The target was an archaeal GTP-binding protein, or one domain of it: MGDPQSVHIKMVIIGDGAVGKTSIAKRYLREGYRKEYIRTIGADFYMQKRIYGLELDSFTIHWMIWDLSGQATFNNVRKMFYKGAKAALLVFDISRPETYYNLPNWINEFWQKAGGSYPFVLVANKSDLRGTEYDNVPRSSGKKYAKILSEYAGFEVPCIETSALENWNIDESFRKLTNVIFEWAKRASLI

The starting design was a 65-residue minibinder: MEEEFKRLYEDLIKEFDPEEQKIVREMVEIEARMQFEGEGIPELLKRFNELLKELERLLEEREKQ

Predicted complex (target, then binder):
Amino acid sequence: MGDPQSVHIKMVIIGDGAVGKTSIAKRYLREGYRKEYIRTIGADFYMQKRIYGLELDSFTIHWMIWDLSGQATFNNVRKMFYKGAKAALLVFDISRPETYYNLPNWINEFWQKAGGSYPFVLVANKSDLRGTEYDNVPRSSGKKYAKILSEYAGFEVPCIETSALENWNIDESFRKLTNVIFEWAKRASLI
Amino acid sequence: MEEEFKRLYEDLIKEFDPEEQKIVREMVEIEARMQFEGEGIPELLKRFNELLKELERLLEEREKQ
Repeated sequence: MGDPQSVHIKMVIIGDGAVGKTSIAKRYLREGYRKEYIRTIGADFYMQKRIYGLELDSFTIHWMIWDLSGQATFNNVRKMFYKGAKAALLVFDISRPETYYNLPNWINEFWQKAGGSYPFVLVANKSDLRGTEYDNVPRSSGKKYAKILSEYAGFEVPCIETSALENWNIDESFRKLTNVIFEWAKRASLI
Repeated sequence: MEEEFKRLYEDLIKEFDPEEQKIVREMVEIEARMQFEGEGIPELLKRFNELLKELERLLEEREKQ
């Protein structure tokens, strides 16, 4: 027996520009292991180790995170960033309705280029703006769309309200993603 | 696991011309090392970015032809 299981998961953070993808990634990396690398095509790379477990079972997840804040011009280069990704955070900005309406394009991009209908969490970011004049995409919209996506995908697609600014629910979004990944893997007979 | 990860890229590599394929294979090797070995990340990513810039240059040249 001996060693706890280690799982290596490539994932992507996707969504329109300025929805807060980079801020989410930086908050999750609270050990000061921030964006170490500058790149010319608009993707940032992060590594994170987290321990997850219930009762007698535990797993160490080694996340490889590509923050796709910009995209390469050439389709085959874009495919490289998605290839092998088994999970995503799909982010929209509750103050900017167009970022919510563009979500189907991001879902199609992810599944097409990753090569399968892999799990993701829908992230309604900038929730610190709820109750202000910038509260423009109702909570119910994200929840409703996530329910529709769950039915279509055949696995749970959670929706979670976050604020990278106030550090609300950032760890929880990754925890939910972890749960969906394991549920997905059980149904696929991978674990 | 590292070899399985790299195999995911074989069909993608074929979308590139032969000169480009050499670059893409090295980029995939670097990504695998970053994910599974986890050491030398800054140096590996620097090399990855150099390769990516060269790949984009070759693709731009091919597009203009």

The site spanned strands carrying target H8, K10, F45, M64 and W66, a helix carrying N76, V77, K79 and M80, and loops bearing T40, I41, F74 and K83. The binder laid three helices across this mix of greasy and charged side chains. All structures and effects on binding described here were computed rather than measured.

Each variant was made from, and compared with, the best design so far, called the template.

## Variant 1: L12S and E56F

As far as predicted binding went, L to S at position 12 with E to F at position 56 was detrimental. Binder L12, in the first helix, had rested against target N76, K79 and M80, a patch that serine only grazed. In the third helix, F56 kept the contact with target I41 and added G42, F74 and V77. The lost leucine packing may have outweighed that gain, though neither substitution was tested alone.

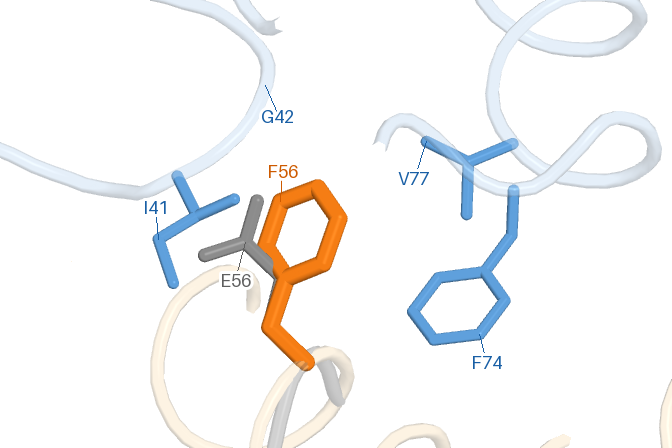
E56F beside target I41, G42, F74 and V77, with the old binder laid onto the new pose, the old side chain gray, the new one orange and target residues blue. Throughout, dashed lines are the polar contacts of just the one model drawn; the text counts only contacts that most of the models share.

## Variant 2: N49D and L59I

As for N to D at position 49 with L to I at position 59, the design ended up with far worse predicted binding. Both lay in the third helix, where N49 had brushed target I38 and R39, and L59 had leaned on F74. No reliable pose emerged, so the effects of the new charge and the altered branching could not be traced.

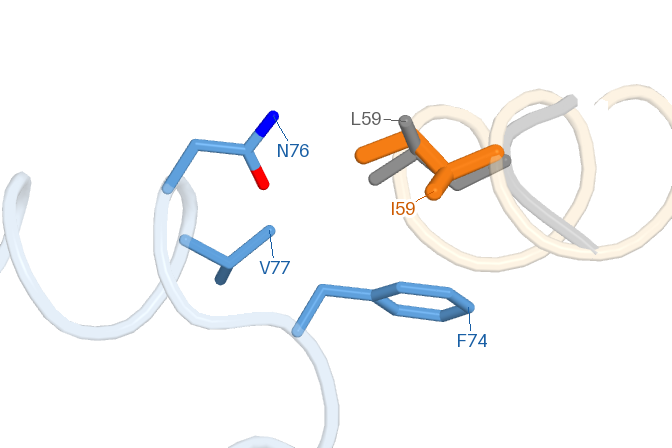
L59I laid onto the template's pose, near target F74, N76 and V77.

## Variant 3: Y9F

Think of Y to F at position 9 as a large downgrade to predicted binding. This first-helix tyrosine had lain against target K83 and hydrogen-bonded to K10 and the K83 backbone. Phenylalanine lacks only the hydroxyl, yet the binder could no longer be placed with confidence, suggesting that those bonds helped locate it.

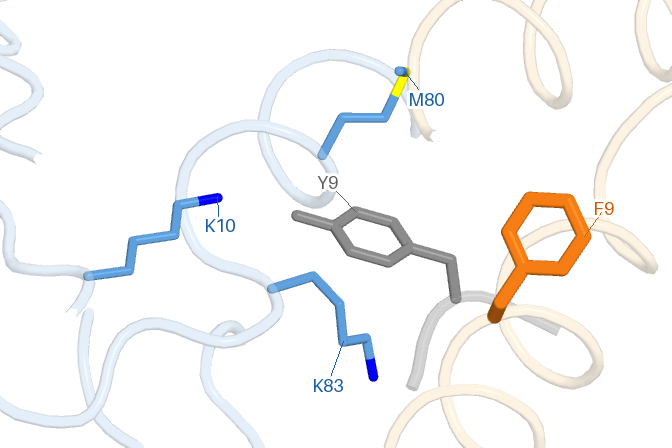
Y9F laid onto the template's pose, near target K10, M80 and K83.

## Variant 4: F48W

With F to W at position 48, the binder was predicted to grip the target better. Both rings reached from the third helix to target W66. Elsewhere, the backbone of binder G38 gained a hydrogen bond to target R34, while binder I41 and K53 met target E36 and I41, respectively. The larger indole probably filled the space beside W66 more fully and adjusted how the binder sat. This variant became the template.

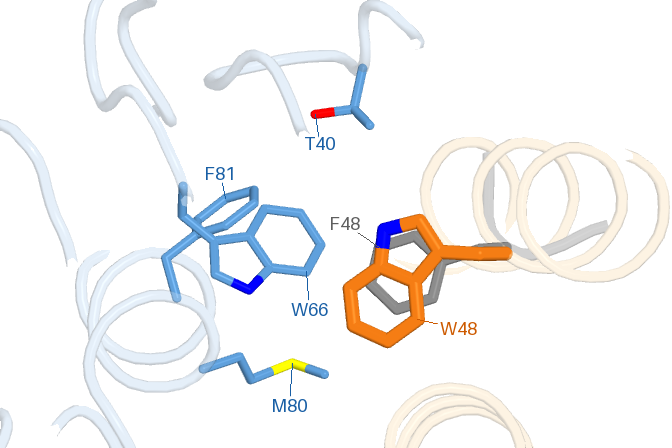
F48W among target T40, W66, M80 and F81.

## Variant 5: K22P

In this binder, K to P at position 22 reduced predicted binding. Neither residue made lasting contact with the target, but the newly gained contacts of binder G38 and K53 disappeared, even as E31 settled against target W66. Proline cannot donate a backbone hydrogen bond, so it may have acted indirectly by distorting the second helix.

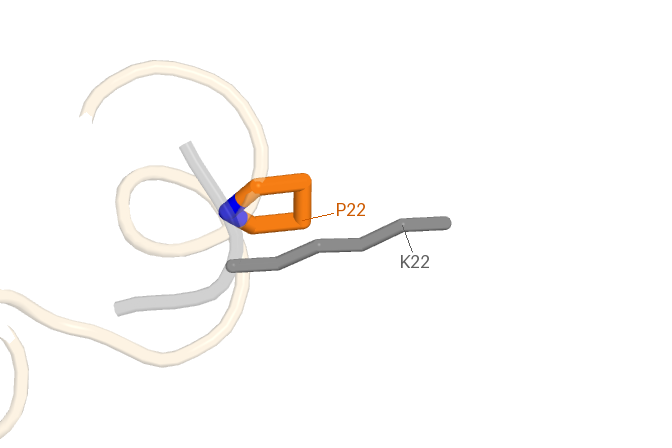
K22P, with no target residue close enough to draw.

## Variant 6: Y9F alongside W48

Predicted affinity following Y to F at position 9, now on the W48 template, turned out lower. This time there was a pose to inspect: F9 had lost the hydrogen bonds to target K10 and the K83 backbone, and only skimmed K83. New bonds from binder E4 to target Y118 and from the E15 backbone to target N76 did not compensate. The hydroxyl appeared to matter in both backgrounds.

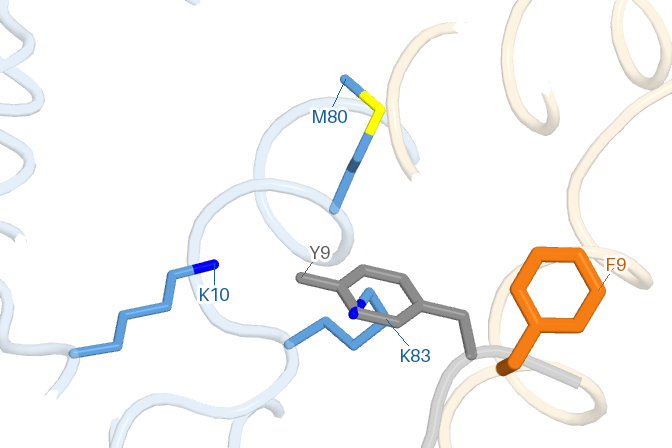
Y9F beside target K10, M80 and K83.

## Variant 7: E56I and E63A

For predicted binding, E to I at position 56 with E to A at position 63 was beneficial. Binder E56 had made only glancing contacts in this template, whereas isoleucine nestled against target I41, F74 and V77. Farther along the third helix, position 63 just brushed F74 before and after. Binder N49 also gained packing with target I38 and a hydrogen bond to T40.

Replacing a charge with hydrocarbon beside a greasy patch was the likeliest explanation, although the substitutions were not separated. Both were carried forward.

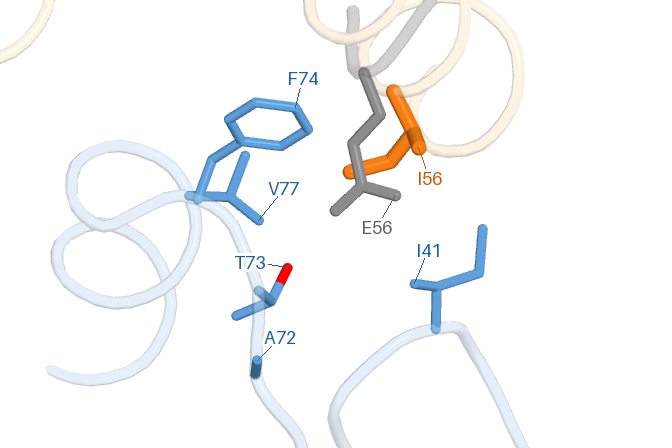
E56I among target I41, A72, T73, F74 and V77.

## Variant 8: P42Y and N49T

As for P to Y at position 42 with N to T at position 49, the modelled binder ended up binding worse. Early in the third helix, P42 had sat against target E36, which tyrosine hardly touched. T49 lost asparagine's hydrogen bond to target T40 and kept only faint contact with I38. Either loss could have contributed.

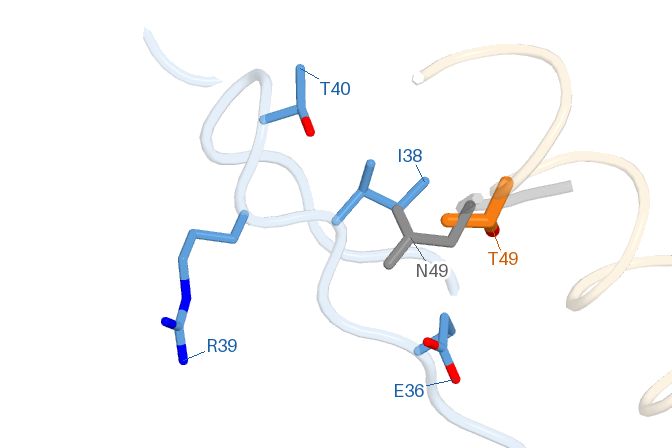
N49T beside target E36, I38, R39 and T40.

## Variant 9: F16H and E31L

Think of F to H at position 16 with E to L at position 31 as a severe downgrade to computed binding. Binder F16, in a loop, had covered target N76 and M80. E31, in the second helix, had formed a salt bridge with target K10 and touched M64. The pair made the ring more polar and removed the bridging charge, but no dependable pose emerged to show which mattered more.

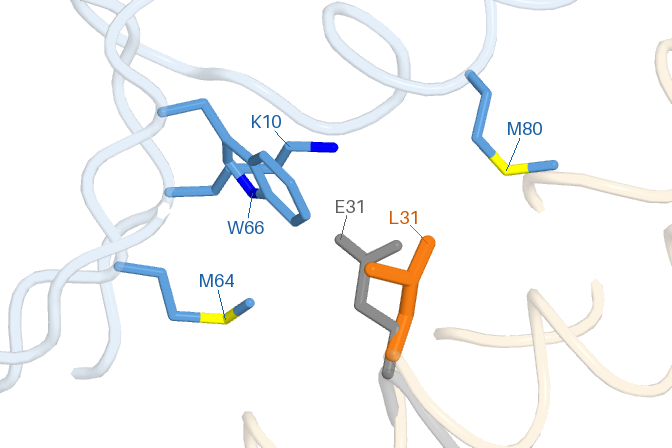
E31L near target K10, M64, W66 and M80.

## Variant 10: L8P

With L to P at position 8, the binder was expected to grip the target worse. Proline still met target K83, as leucine had, but binder L12 lost contact with target N76, while L52 gained one with target I41. These small shifts explained little. Strain from a proline within the first helix was a plausible cause.

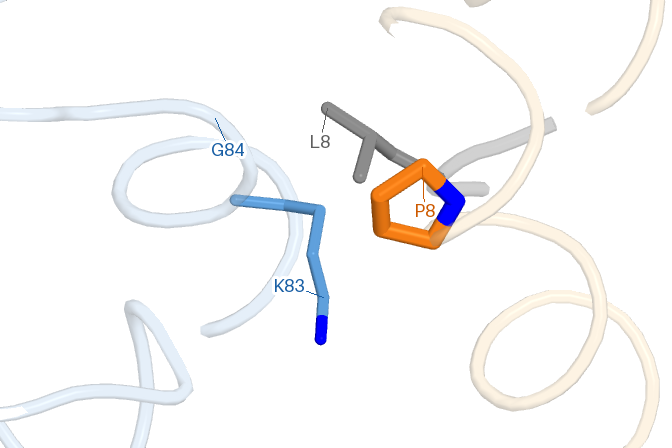
L8P beside target K83 and G84.

## Variant 11: F16Y

In this binder, F to Y at position 16 reduced modelled binding. Tyrosine stayed against target N76 and hydrogen-bonded to its backbone, but gave up M80. Binder N49 also lost its bond to target T40, and I56 its contact with target I41. Satisfying the hydroxyl may have drawn the ring away from more useful hydrophobic packing.

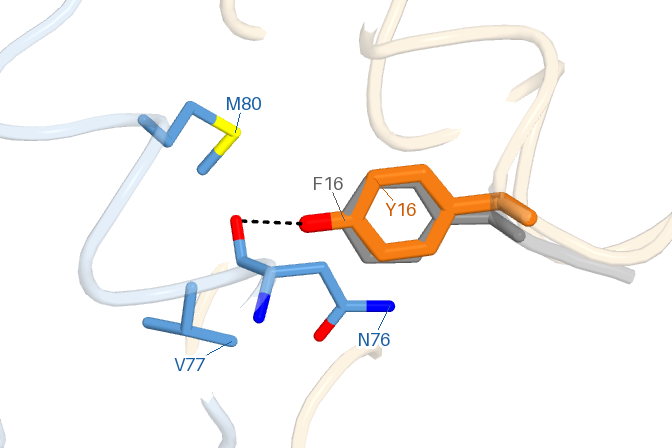
F16Y beside target N76, V77 and M80.

## Variant 12: Q35S

Computed affinity following Q to S at position 35 turned out about unchanged. This second-helix glutamine had touched target H8 and M64 and made a backbone hydrogen bond to H8. Serine kept only M64, but binder E31 and M34 gained contacts with target W66, perhaps offsetting the losses. The template stayed as it was.

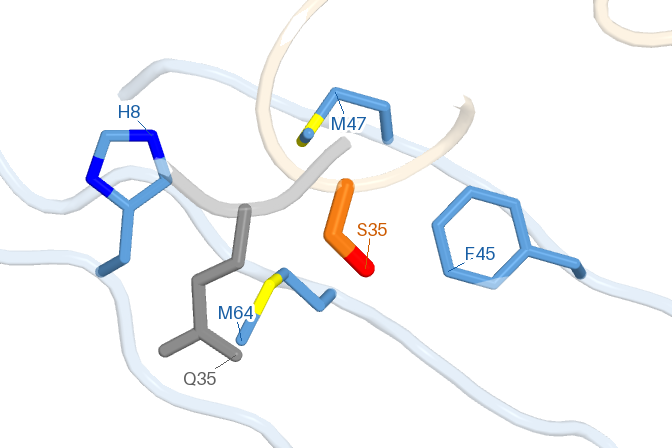
Q35S among target H8, F45, M47 and M64.

## Variant 13: I41S

As far as predicted binding went, I to S at position 41 was detrimental. The binder's isoleucine, in the third helix, had pressed against target E36 and M47, while serine made no lasting contact. Binder Q35 also stopped packing against target H8. A small polar side chain probably could not cover this part of the strands.

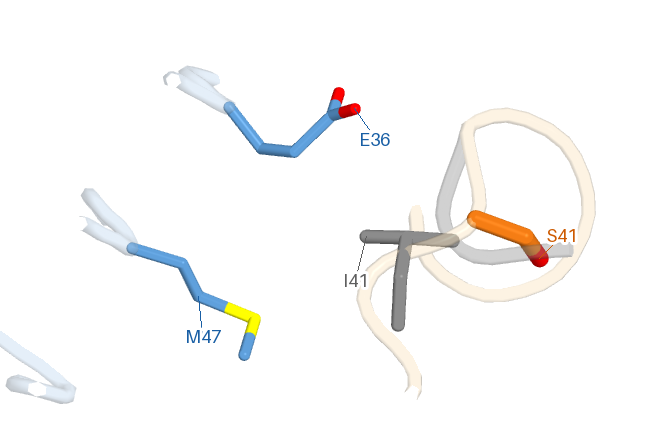
Binder I41S near target E36 and M47.

## Variant 14: E31K

As for E to K at position 31, the design ended up binding far worse in the prediction, with no trustworthy pose. Glutamate had paired with target K10 and lain against M64. Reversing its charge presumably turned attraction to K10 into repulsion, and this single substitution showed that position 31 mattered on its own.

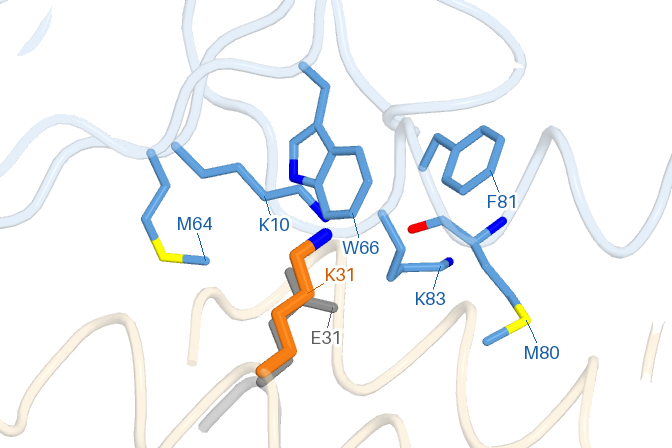
E31K laid onto the template's pose, near target K10, M64, W66, M80, F81 and K83.

## Variant 15: F16W

Think of F to W at position 16 as a major downgrade to expected binding. Phenylalanine had fitted against target N76 and M80, but the tryptophan variant found no convincing placement. The indole may have been too bulky here. Together with the tyrosine result, this suggested that the loop needed a compact, nonpolar ring.

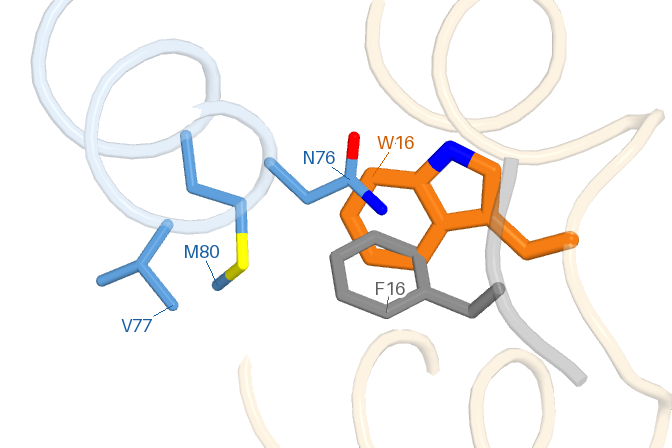
F16W laid onto the template's pose, near target N76, V77 and M80.

## Variant 16: V24F and Q35V

With V to F at position 24 and Q to V at position 35, the binder's predicted grip was far worse. Both second-helix positions kept their target partners, M80 for position 24 and H8 and M64 for position 35. Despite some gains elsewhere, binder F16 lost M80, and L12 lost target N76 and K83. The bulky F24 may have crowded its neighbours, though valine's poor fit to helices could also have counted at position 35.

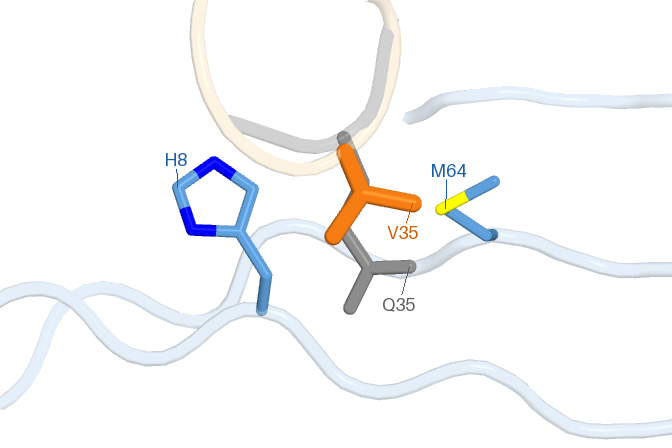
Q35V beside target H8 and M64.

## Variant 17: Q35L

In this binder, Q to L at position 35 boosted predicted binding. Leucine kept the packing with target H8 and M64, though the backbone hydrogen bond to H8 was lost. Binder F5 reached target G84, Y9 added a hydrogen bond to the M80 backbone, and E31 lay against K10, while binder I41 and P42 let go of target E36.

Leucine is greasier than glutamine or serine and suits a helix better than valine, which may explain its advantage. This variant became the template.

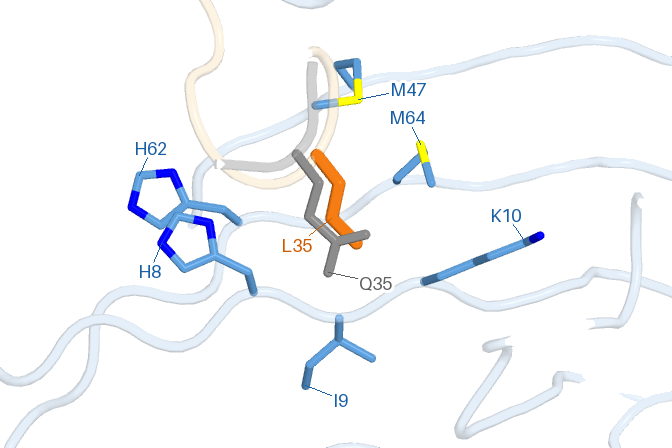
Q35L among target H8, I9, K10, M47, H62 and M64.

## Variant 18: E31D and L59F

Predicted affinity following E to D at position 31 and L to F at position 59 turned out far lower. Aspartate still touched target M64 but lost the salt bridge to K10 and the hydrogen bond to W66. F59 kept target F74 and added N76 and V77. The shorter acid probably could not reach its partners, although the larger ring may have shared the blame.

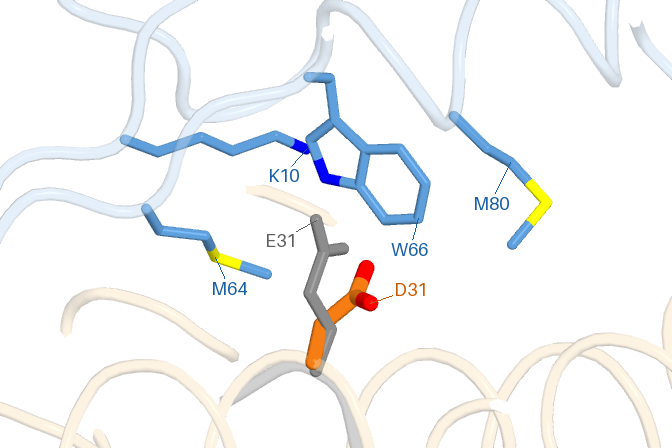
E31D near target K10, M64, W66 and M80.

## What this target wants

The best design was variant 17, which carried F48W, E56I, E63A and Q35L and was predicted to bind far better than the start: MEEEFKRLYEDLIKEFDPEEQKIVREMVEIEARMLFEGEGIPELLKRWNELLKELIRLLEERAKQ

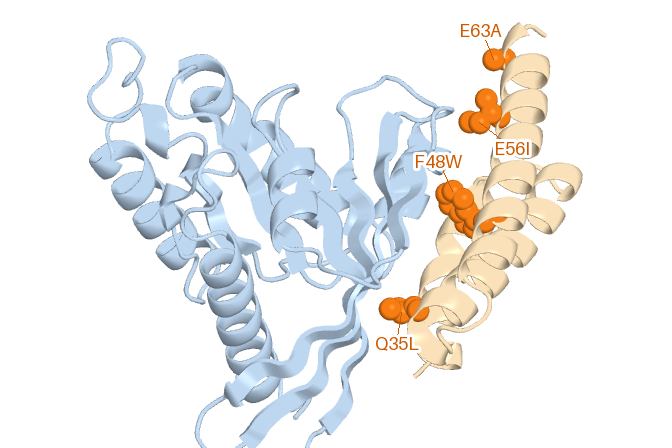
The whole final complex, with the target pale blue, the binder pale orange and side chains that differ from the start as orange spheres.

The predictions favored precise polar contacts around target K10. Binder position 9 needed tyrosine, whose hydroxyl could bond to that lysine and nearby target backbone. Position 31 did best with glutamate, which had both the charge to pair with K10 and the length to reach W66.

Around these anchors, the predictions favored hydrophobic side chains sized to each patch: tryptophan at 48 against target W66, leucine at 35 against H8 and M64, phenylalanine at 16 against N76 and M80, and isoleucine at 41 against the strands. Paired substitutions gave less direct support to binder L12 and V24 by target M80, N49 by I38, and I56 and L59 by V77 and F74.

They argued against prolines within the first two helices, a positive charge at 31, a larger ring at 16 and serine at 41. Even similar-looking residues were poor substitutes when they gave up a well-placed hydrogen bond or an existing hydrophobic contact.